Mutating a minibinder against a HIT domain-containing protein

A loop histidine, able both to stack against rings and to form hydrogen bonds, stands out among its nonpolar neighbors at a site on a HIT domain-containing protein from Pseudomonadota. This protein is the target of a 65-residue minibinder. All structures here are predicted, and binding outcomes are computed from them rather than measured.

Target sequence: MIRAVTIALLLAACAPQARLQALPAAVAGSYDLQNPFAKIIRGELPAAKVYEDEYVLAFMDHAPLTPGHVLVISKTSRARNLLEMSPRDLTRIMNVARRVARAQLVALAPDGIDGNRVEQNIGGAQSVFHLHVHVVPHRRGQWATVQKPTPLAERQAMAARLAAAMD

Starting binder: DEEREKEEAQVYEEKENRTNEYYVNSYMYGSGTLSPEEREETKEKMDELLEQIDENVKQLEEFNQ

Predicted complex (target, then binder):
Amino acid sequence: MIRAVTIALLLAACAPQARLQALPAAVAGSYDLQNPFAKIIRGELPAAKVYEDEYVLAFMDHAPLTPGHVLVISKTSRARNLLEMSPRDLTRIMNVARRVARAQLVALAPDGIDGNRVEQNIGGAQSVFHLHVHVVPHRRGQWATVQKPTPLAERQAMAARLAAAMD
Amino acid sequence: DEEREKEEAQVYEEKENRTNEYYVNSYMYGSGTLSPEEREETKEKMDELLEQIDENVKQLEEFNQ
Repeated sequence: MIRAVTIALLLAACAPQARLQALPAAVAGSYDLQNPFAKIIRGELPAAKVYEDEYVLAFMDHAPLTPGHVLVISKTSRARNLLEMSPRDLTRIMNVARRVARAQLVALAPDGIDGNRVEQNIGGAQSVFHLHVHVVPHRRGQWATVQKPTPLAERQAMAARLAAAMD
Repeated sequence: DEEREKEEAQVYEEKENRTNEYYVNSYMYGSGTLSPEEREETKEKMDELLEQIDENVKQLEEFNQ
């Protein structure tokens, strides 16, 4: 008679869990309360807000890759990047990112916007370690972009256009 | 090796701290709330931080070799 316990022990012994390797040093670290996005959430730095609720803040990037570039962040999670965020909080952020993407397409079509990129960067590709989703307008035919620092007043004007188009 | 991994981790931590400080200054610089003197001081600090961050990037590139 085949022993179920013996089979289970052999499977556990013969098929060990995949070895967990250490993540790259670029990913490691603890949440720093002095990061610029934590300061924006606390009202210590100004931001051009597109959308805000109890859980999520969407605001203009300070040096947009394309006019209308938005960042979407959690106000209640201290996850540094996608690897740390709970599914529930990720759903809240991505629902807002989806609404921002639609608002960009509606509001900025006259400016030649015909698409967007939605990106979350991790570790070595990441500048600020407070999870933020980039929602970046794509200008028709333009694949290369360069950051352009933009005054707050100009960012506020763009934020108003996007906010009016939020569904 | 372990010594090199520790050095790499320290460079990433240093770069993160400098990047945070740079972005804090950048948000203030564009805010319209600074006096001309404060704006100039903020710009000088941003330039210093960019040089330091560039040094961190060069250090990280050395780990590829």

The binder meets the target with its first helix. Binder Y12 rests on target A25 and A26, while binder E16 forms a salt bridge with target R80. Midway along, binder N20 hydrogen-bonds to target D32, and binder Y23 lies against target P36, S127 and V128. Farther on, binder S26 and Y27 meet the histidine, target H62. Each step mutates the best design so far and is compared with it.

Step 1. Mutating N to T at position 17 and Y to R at position 27 makes predicted affinity far lower. Binder N17 only grazes target D32, whereas binder Y27 lies against target I40, L45 and H62. The variant cannot be placed reliably on the target. Putting a charge on that largely nonpolar patch is a plausible cause, though the two mutations are not separated. The starting design stays.

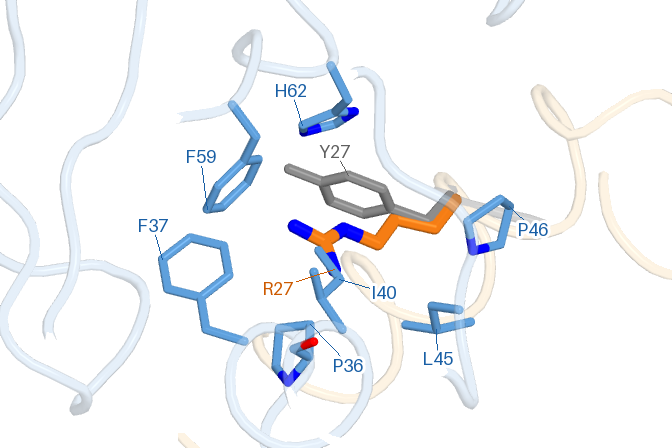
Y to R at position 27, overlaid on the earlier pose, with the old side chain gray, the new one orange and target residues, including I40, L45 and H62, blue. In every panel, a dashed line is a polar contact in that particular model; the text goes by what most predictions agree on, which may be fewer bonds.

Step 2. With Y to F at position 12 and E to L at position 16, the design underperforms in silico. Binder F12 keeps target A26 but trades A25 for F129. Binder L16 still touches target F129 but cannot pair with R80, and binder N20 loses its hydrogen bond to target D32. These polar losses may outweigh new contacts with target H62 and R155. Neither mutation is kept.

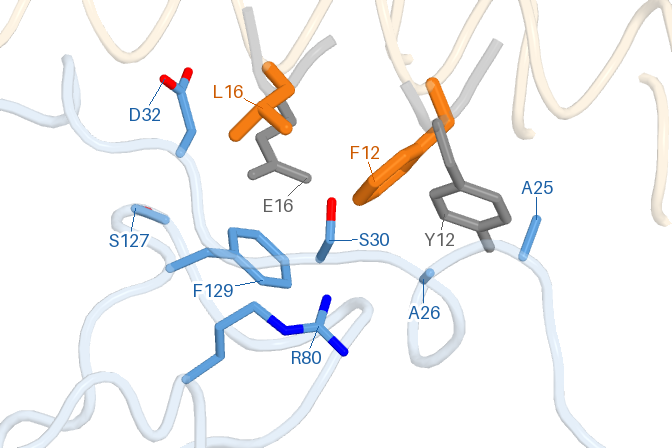
Y to F at position 12 and E to L at position 16, near target A26, R80 and F129.

Step 3. The pair E to M at position 16 and N to M at position 20 is predicted to be strongly deleterious. No dependable model of the complex emerges. Methionine can reproduce neither the salt bridge to target R80 nor the hydrogen bond to target D32, which suggests that this region needs a polar partner. The pair is discarded.

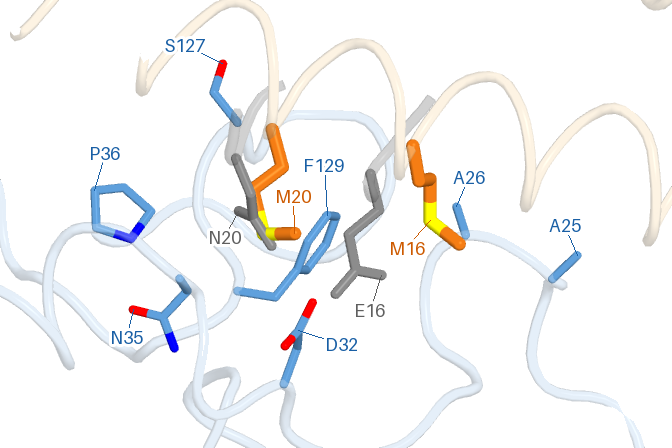
E to M at position 16 and N to M at position 20, near target D32, N35 and F129.

Step 4. Mutating E to D at position 16 gives higher predicted affinity. The shorter acid keeps both the salt bridge with target R80 and the contact with F129. Nearby, binder E13 gains a hydrogen bond to target S30, and binder N20 gains one to the backbone of target F129, although some packing on target P36 and L45 is lost. Removing one methylene may let the helix settle better against these loops. D16 is carried forward.

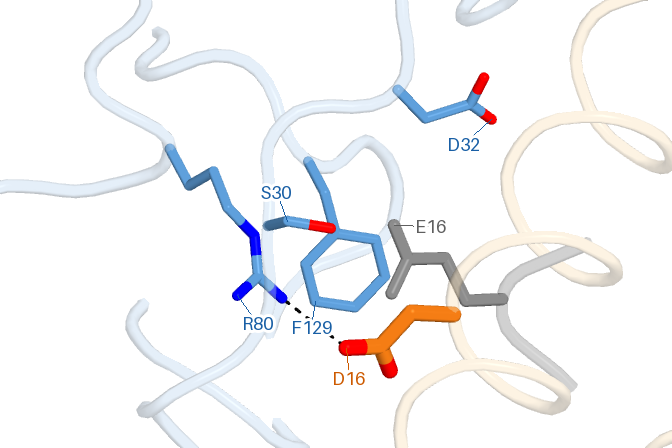
E to D at position 16, with target S30, D32, R80 and F129.

Step 5. For E to D at position 13 with Y to H at position 27, the predicted effect is strongly negative. Beforehand, binder E13 hydrogen-bonds to target S30, and binder Y27 sits among target F37, I40, F59 and H62. Afterward, the binder's placement is uncertain. A smaller, more polar ring may fill that hydrophobic patch poorly, but the shortened acid could also contribute. Both are dropped.

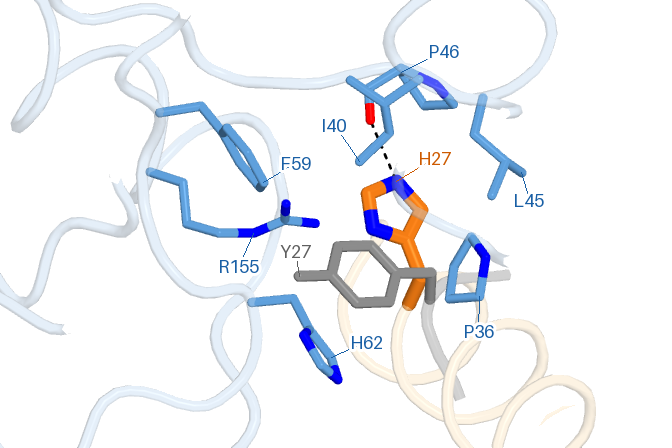
Y to H at position 27, among target I40, L45, F59 and H62.

Step 6. Combining Y to F at position 12 with N to E at position 20 leaves predicted affinity much lower. Binder E20 retains the asparagine's packing and its bond to the backbone of target F129, but sets a negative charge beside target D32, formerly a hydrogen-bond partner. Repulsion is a likely explanation, although binder F12 also loses contact with target A25. The best design so far is unchanged.

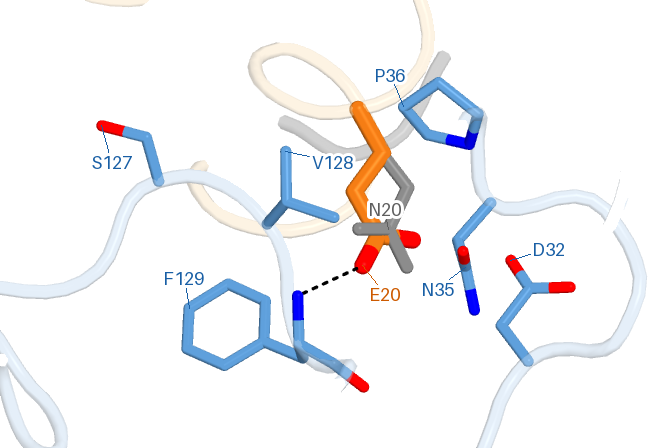
N to E at position 20, beside target D32, N35, P36 and F129.

Step 7. A variant carrying T to S at position 19 and S to Q at position 31 outperforms the best design so far in silico. Where binder T19 leans on target S127 and F129, S19 hydrogen-bonds to the backbone of S127. Binder position 31 goes from a glancing contact to a main-chain hydrogen bond with target L152 and a further hydrogen bond to target R155. Either set of bonds could account for the gain, and both mutations are kept.

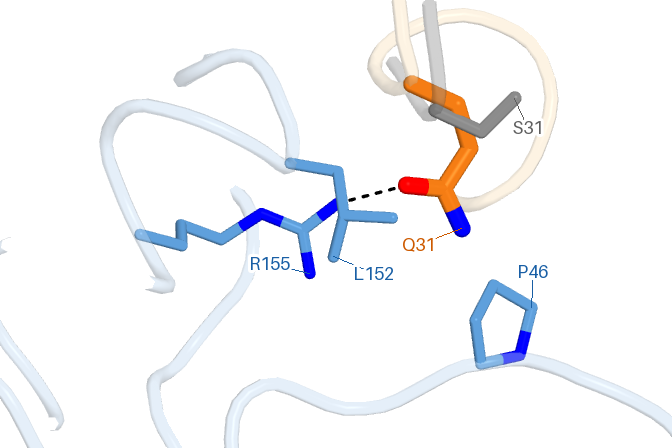
S to Q at position 31, with target P46, L152 and R155.

Step 8. Mutating N to F at position 17 and Q to S at position 31 is predicted to be beneficial. Binder F17 lies against target D32, as N17 does, perhaps covering more surface. The restored binder S31 keeps the main-chain bond to target L152 but gives up the bond to R155. Elsewhere, binder E13 gains contact with target G29 and a hydrogen bond to the backbone of S30, while binder D16 loses its salt bridge. These mixed changes single out neither mutation. Both are carried forward.

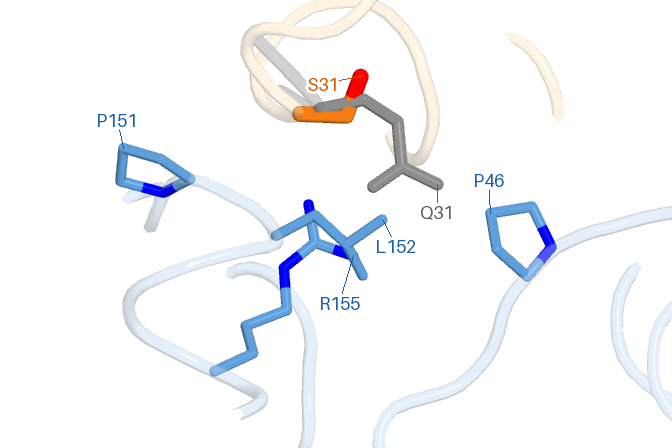
Q to S at position 31, with target P151, L152 and R155.

Step 9. Predicted affinity is far lower after Y to D at position 23. The binder's tyrosine touches target P36, F37, S127 and V128 and both contacts and hydrogen-bonds to H62. With aspartate there, no convincing bound arrangement is found. A short, charged side chain presumably cannot span these loops and is costly to bury among them. Y23 stays.

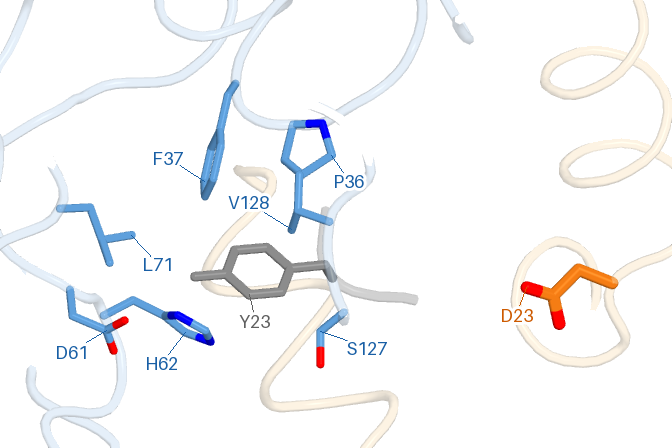
Y to D at position 23, overlaid on the earlier pose near target P36, F37, H62 and V128.

Step 10. The mutation E to D at position 8 has a large negative predicted effect. Binder E8 merely rests against target A25, yet the variant has no reliable placement. That contact does not explain so large a change. Aspartate's lower helix propensity might matter at this position, but this is conjecture. E8 is retained.

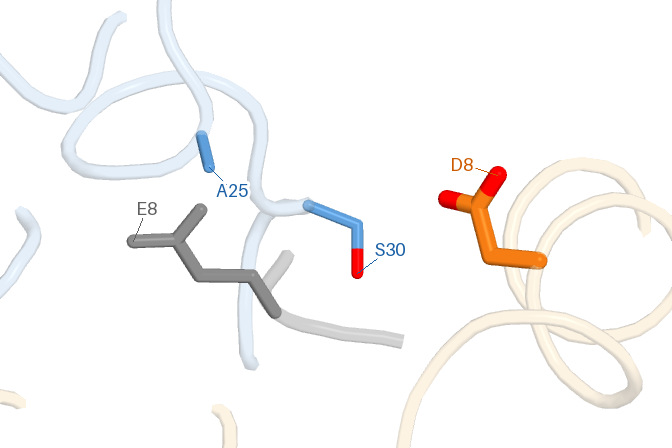
E to D at position 8, overlaid on the earlier pose near target A25 and S30.

Step 11. With E to N at position 13 and Y to D at position 23, the design underperforms badly in silico. The model is too uncertain to show what becomes of the hydrogen bonds from binder E13 to target S30 and from binder Y23 to target H62. Step 9 shows that D23 alone suffices for such a drop, so little is learned about N13. Neither is kept.

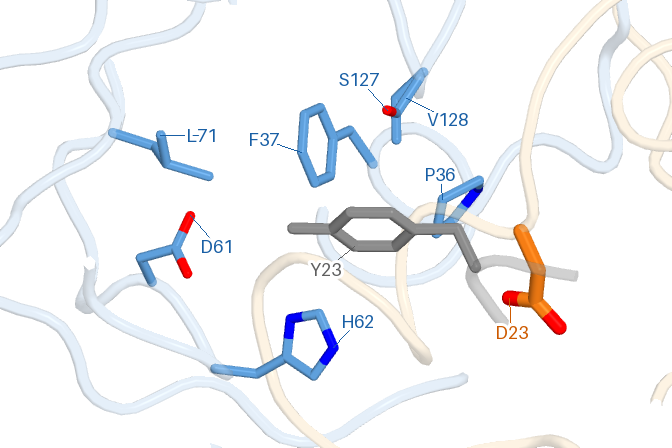
Y to D at position 23, superimposed on the earlier pose beside target F37, D61, H62 and S127.

Step 12. Mutating G to A at position 30 is predicted to be neutral. Binder G30 only brushes target T150, P151 and R155, while alanine reaches target P149. The salt bridge from binder D16 to target R80 returns, but the backbone of binder Y27 loses its bond to target R155. There seems to be room for a methyl group, with no net reward. G30 remains.

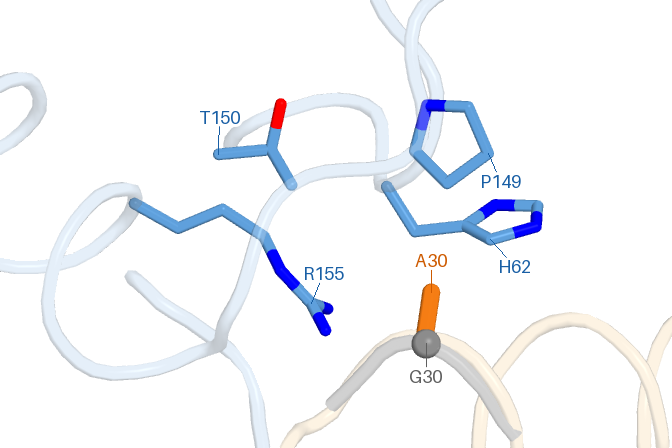
G to A at position 30, with target P149, T150 and R155.

Step 13. On its own, E to N at position 13 leaves predicted affinity about the same. Binder N13 reproduces the glutamate's contact with target G29 and its hydrogen bonds to the side chain and backbone of target S30. Hydrogen bonding therefore appears to matter more here than charge. The best design so far keeps E13.

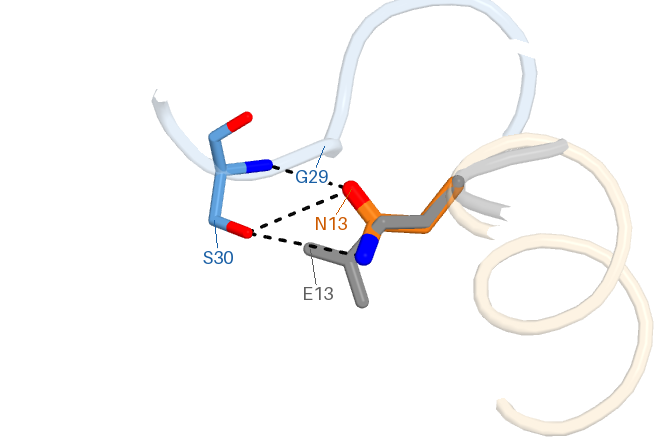
E to N at position 13, beside target G29 and S30.

Step 14. The predicted effect of A to M at position 9 is negligible. Binder A9 touches target A25, and methionine extends that contact to A28, while binder E13 slips away from target G29. Extra nonpolar bulk at this edge of the interface apparently adds little, and the mutation is not adopted.

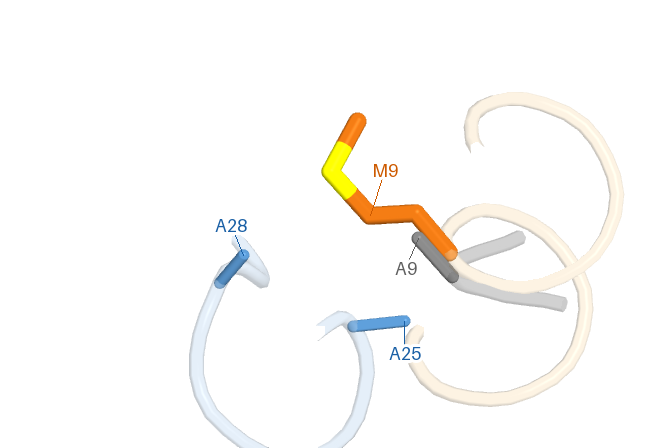
A to M at position 9, beside target A25 and A28.

Step 15. A design with M to L at position 28 performs about as well in silico as the best design so far. Binder M28 covers target L45 and P46, whereas the shorter, branched leucine reaches only L45. The backbone bond from binder Y27 to target R155 also goes. Either hydrophobic side chain seems adequate here, and M28 stays.

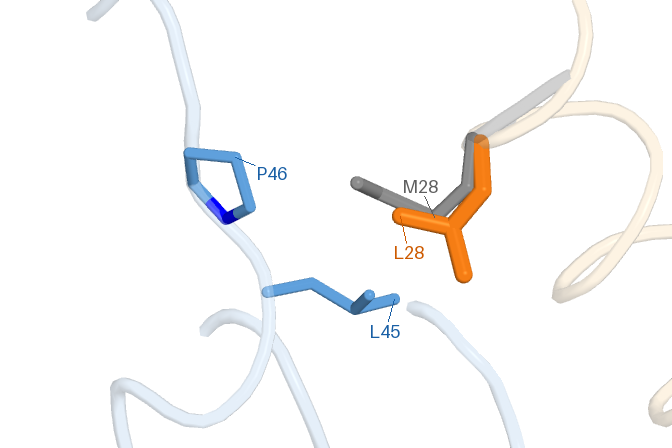
M to L at position 28, against target L45 and P46.

Step 16. Together, Y to D at position 23 and Y to W at position 27 are predicted to be highly deleterious. Both binder tyrosines touch target H62, with Y27 also reaching target I40, L45 and P46. The variant yields no trustworthy complex. As in step 11, D23 is enough to explain the result and masks any effect of its partner. The pair is set aside.

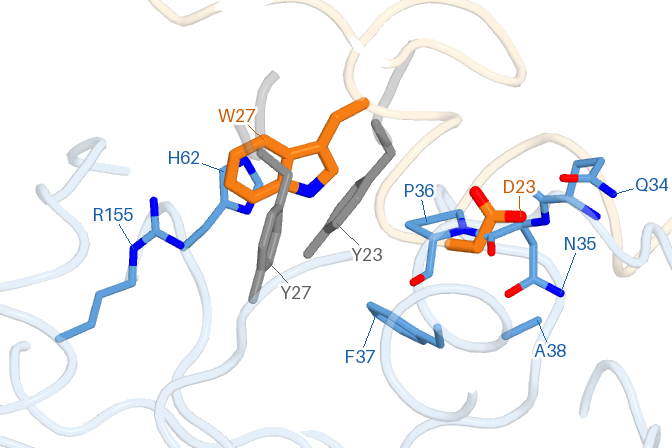
Y to D at position 23 and Y to W at position 27, overlaid on the earlier pose near target P36, F37 and H62.

Step 17. Pairing Y to W at position 27 with G to A at position 30 leaves predicted affinity essentially unchanged. Binder W27 preserves the hydrogen bond to the backbone of target P46 and the contacts with I40, L45 and H62, and adds F37, F59, D61 and L71. Binder A30 again meets target P149. However, binder Y23 loses target P36 and F37, so the larger ring may gain at its neighbor's expense. Neither mutation is taken forward.

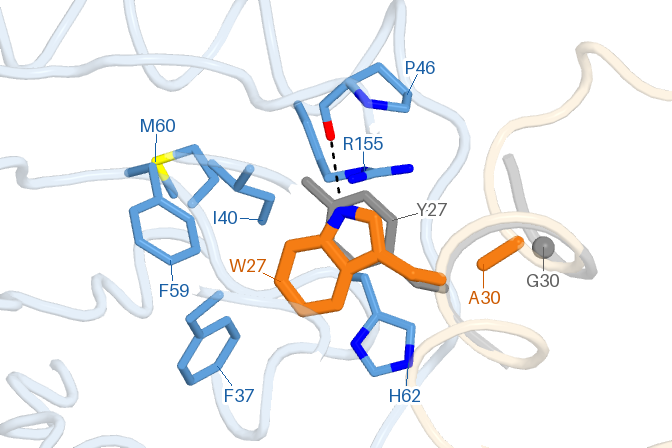
Y to W at position 27 and G to A at position 30, with target F37, I40, F59 and H62.

Step 18. Mutating D to W at position 16 and Y to W at position 23 gives much lower predicted affinity. Binder W16 keeps target F129 and spreads onto A26, A28 and G29, while binder A9 and E13 lose contacts with that same stretch. Binder W23 still touches target H62, S127 and V128, but lacks the tyrosine's hydrogen bond to H62 and its packing against P36 and F37. Either bulky ring could disturb the fit, and both are rejected.

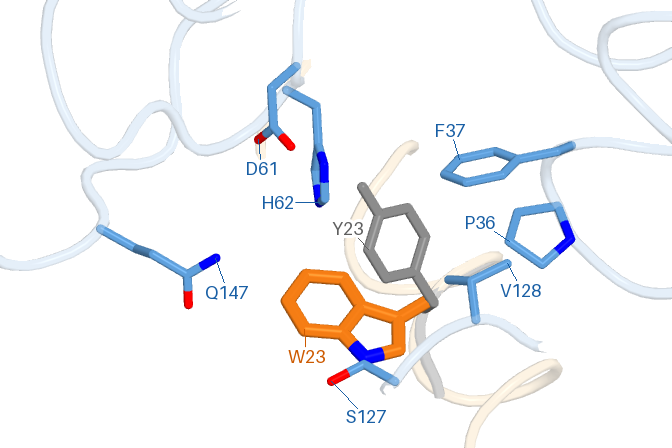
Y to W at position 23, among target P36, F37, H62 and V128.

The best design overall comes from step 8: DEEREKEEAQVYEEKDFRSNEYYVNSYMYGSGTLSPEEREETKEKMDELLEQIDENVKQLEEFNQ

It differs from the start by E to D at position 16, N to F at position 17 and T to S at position 19. Its predicted affinity is far higher than the starting binder's, and its interface is modelled with confidence.

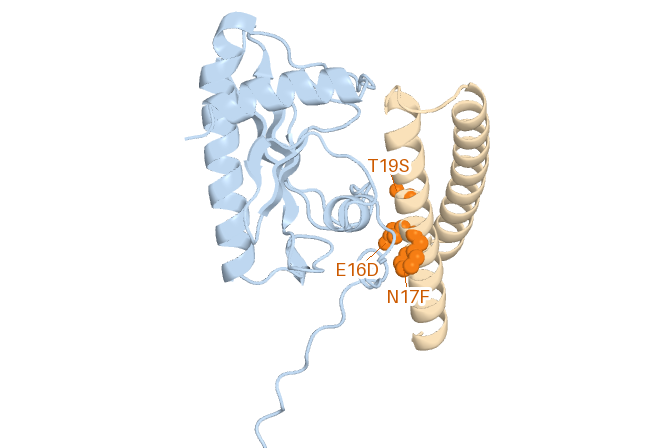
The final complex, with the target pale blue, the binder pale orange and side chains that differ from the start as orange spheres.

The predictions favor a helix that brings two aromatic side chains to target H62 and its hydrophobic surroundings. At binder position 23 they favor tyrosine, which both packs and hydrogen-bonds. Position 27 suits a large aromatic, either tyrosine or, at least alongside A30, tryptophan. Position 28 accepts methionine or leucine against target L45.

Around this core, the favored partners are mostly compact and polar: aspartate at position 16 beside target F129, serine at 19 for the backbone of target S127, asparagine at 20 for target D32, and glutamate or asparagine at 13 for target S30. Binder S19 and F17 each arrive with a second mutation, so their individual worth is uncertain. Serine at 31 suffices for the main-chain bond to target L152, and the final model does without the salt bridge to target R80.

The predictions argue most directly against aspartate at binder positions 8 and 23. On the weaker evidence of paired mutations, they also disfavor arginine or histidine at 27, glutamate or methionine at 20, large nonpolar residues at 16, tryptophan at 23 and possibly phenylalanine at 12. Added bulk at positions 9 and 30 makes new contacts but brings no predicted gain.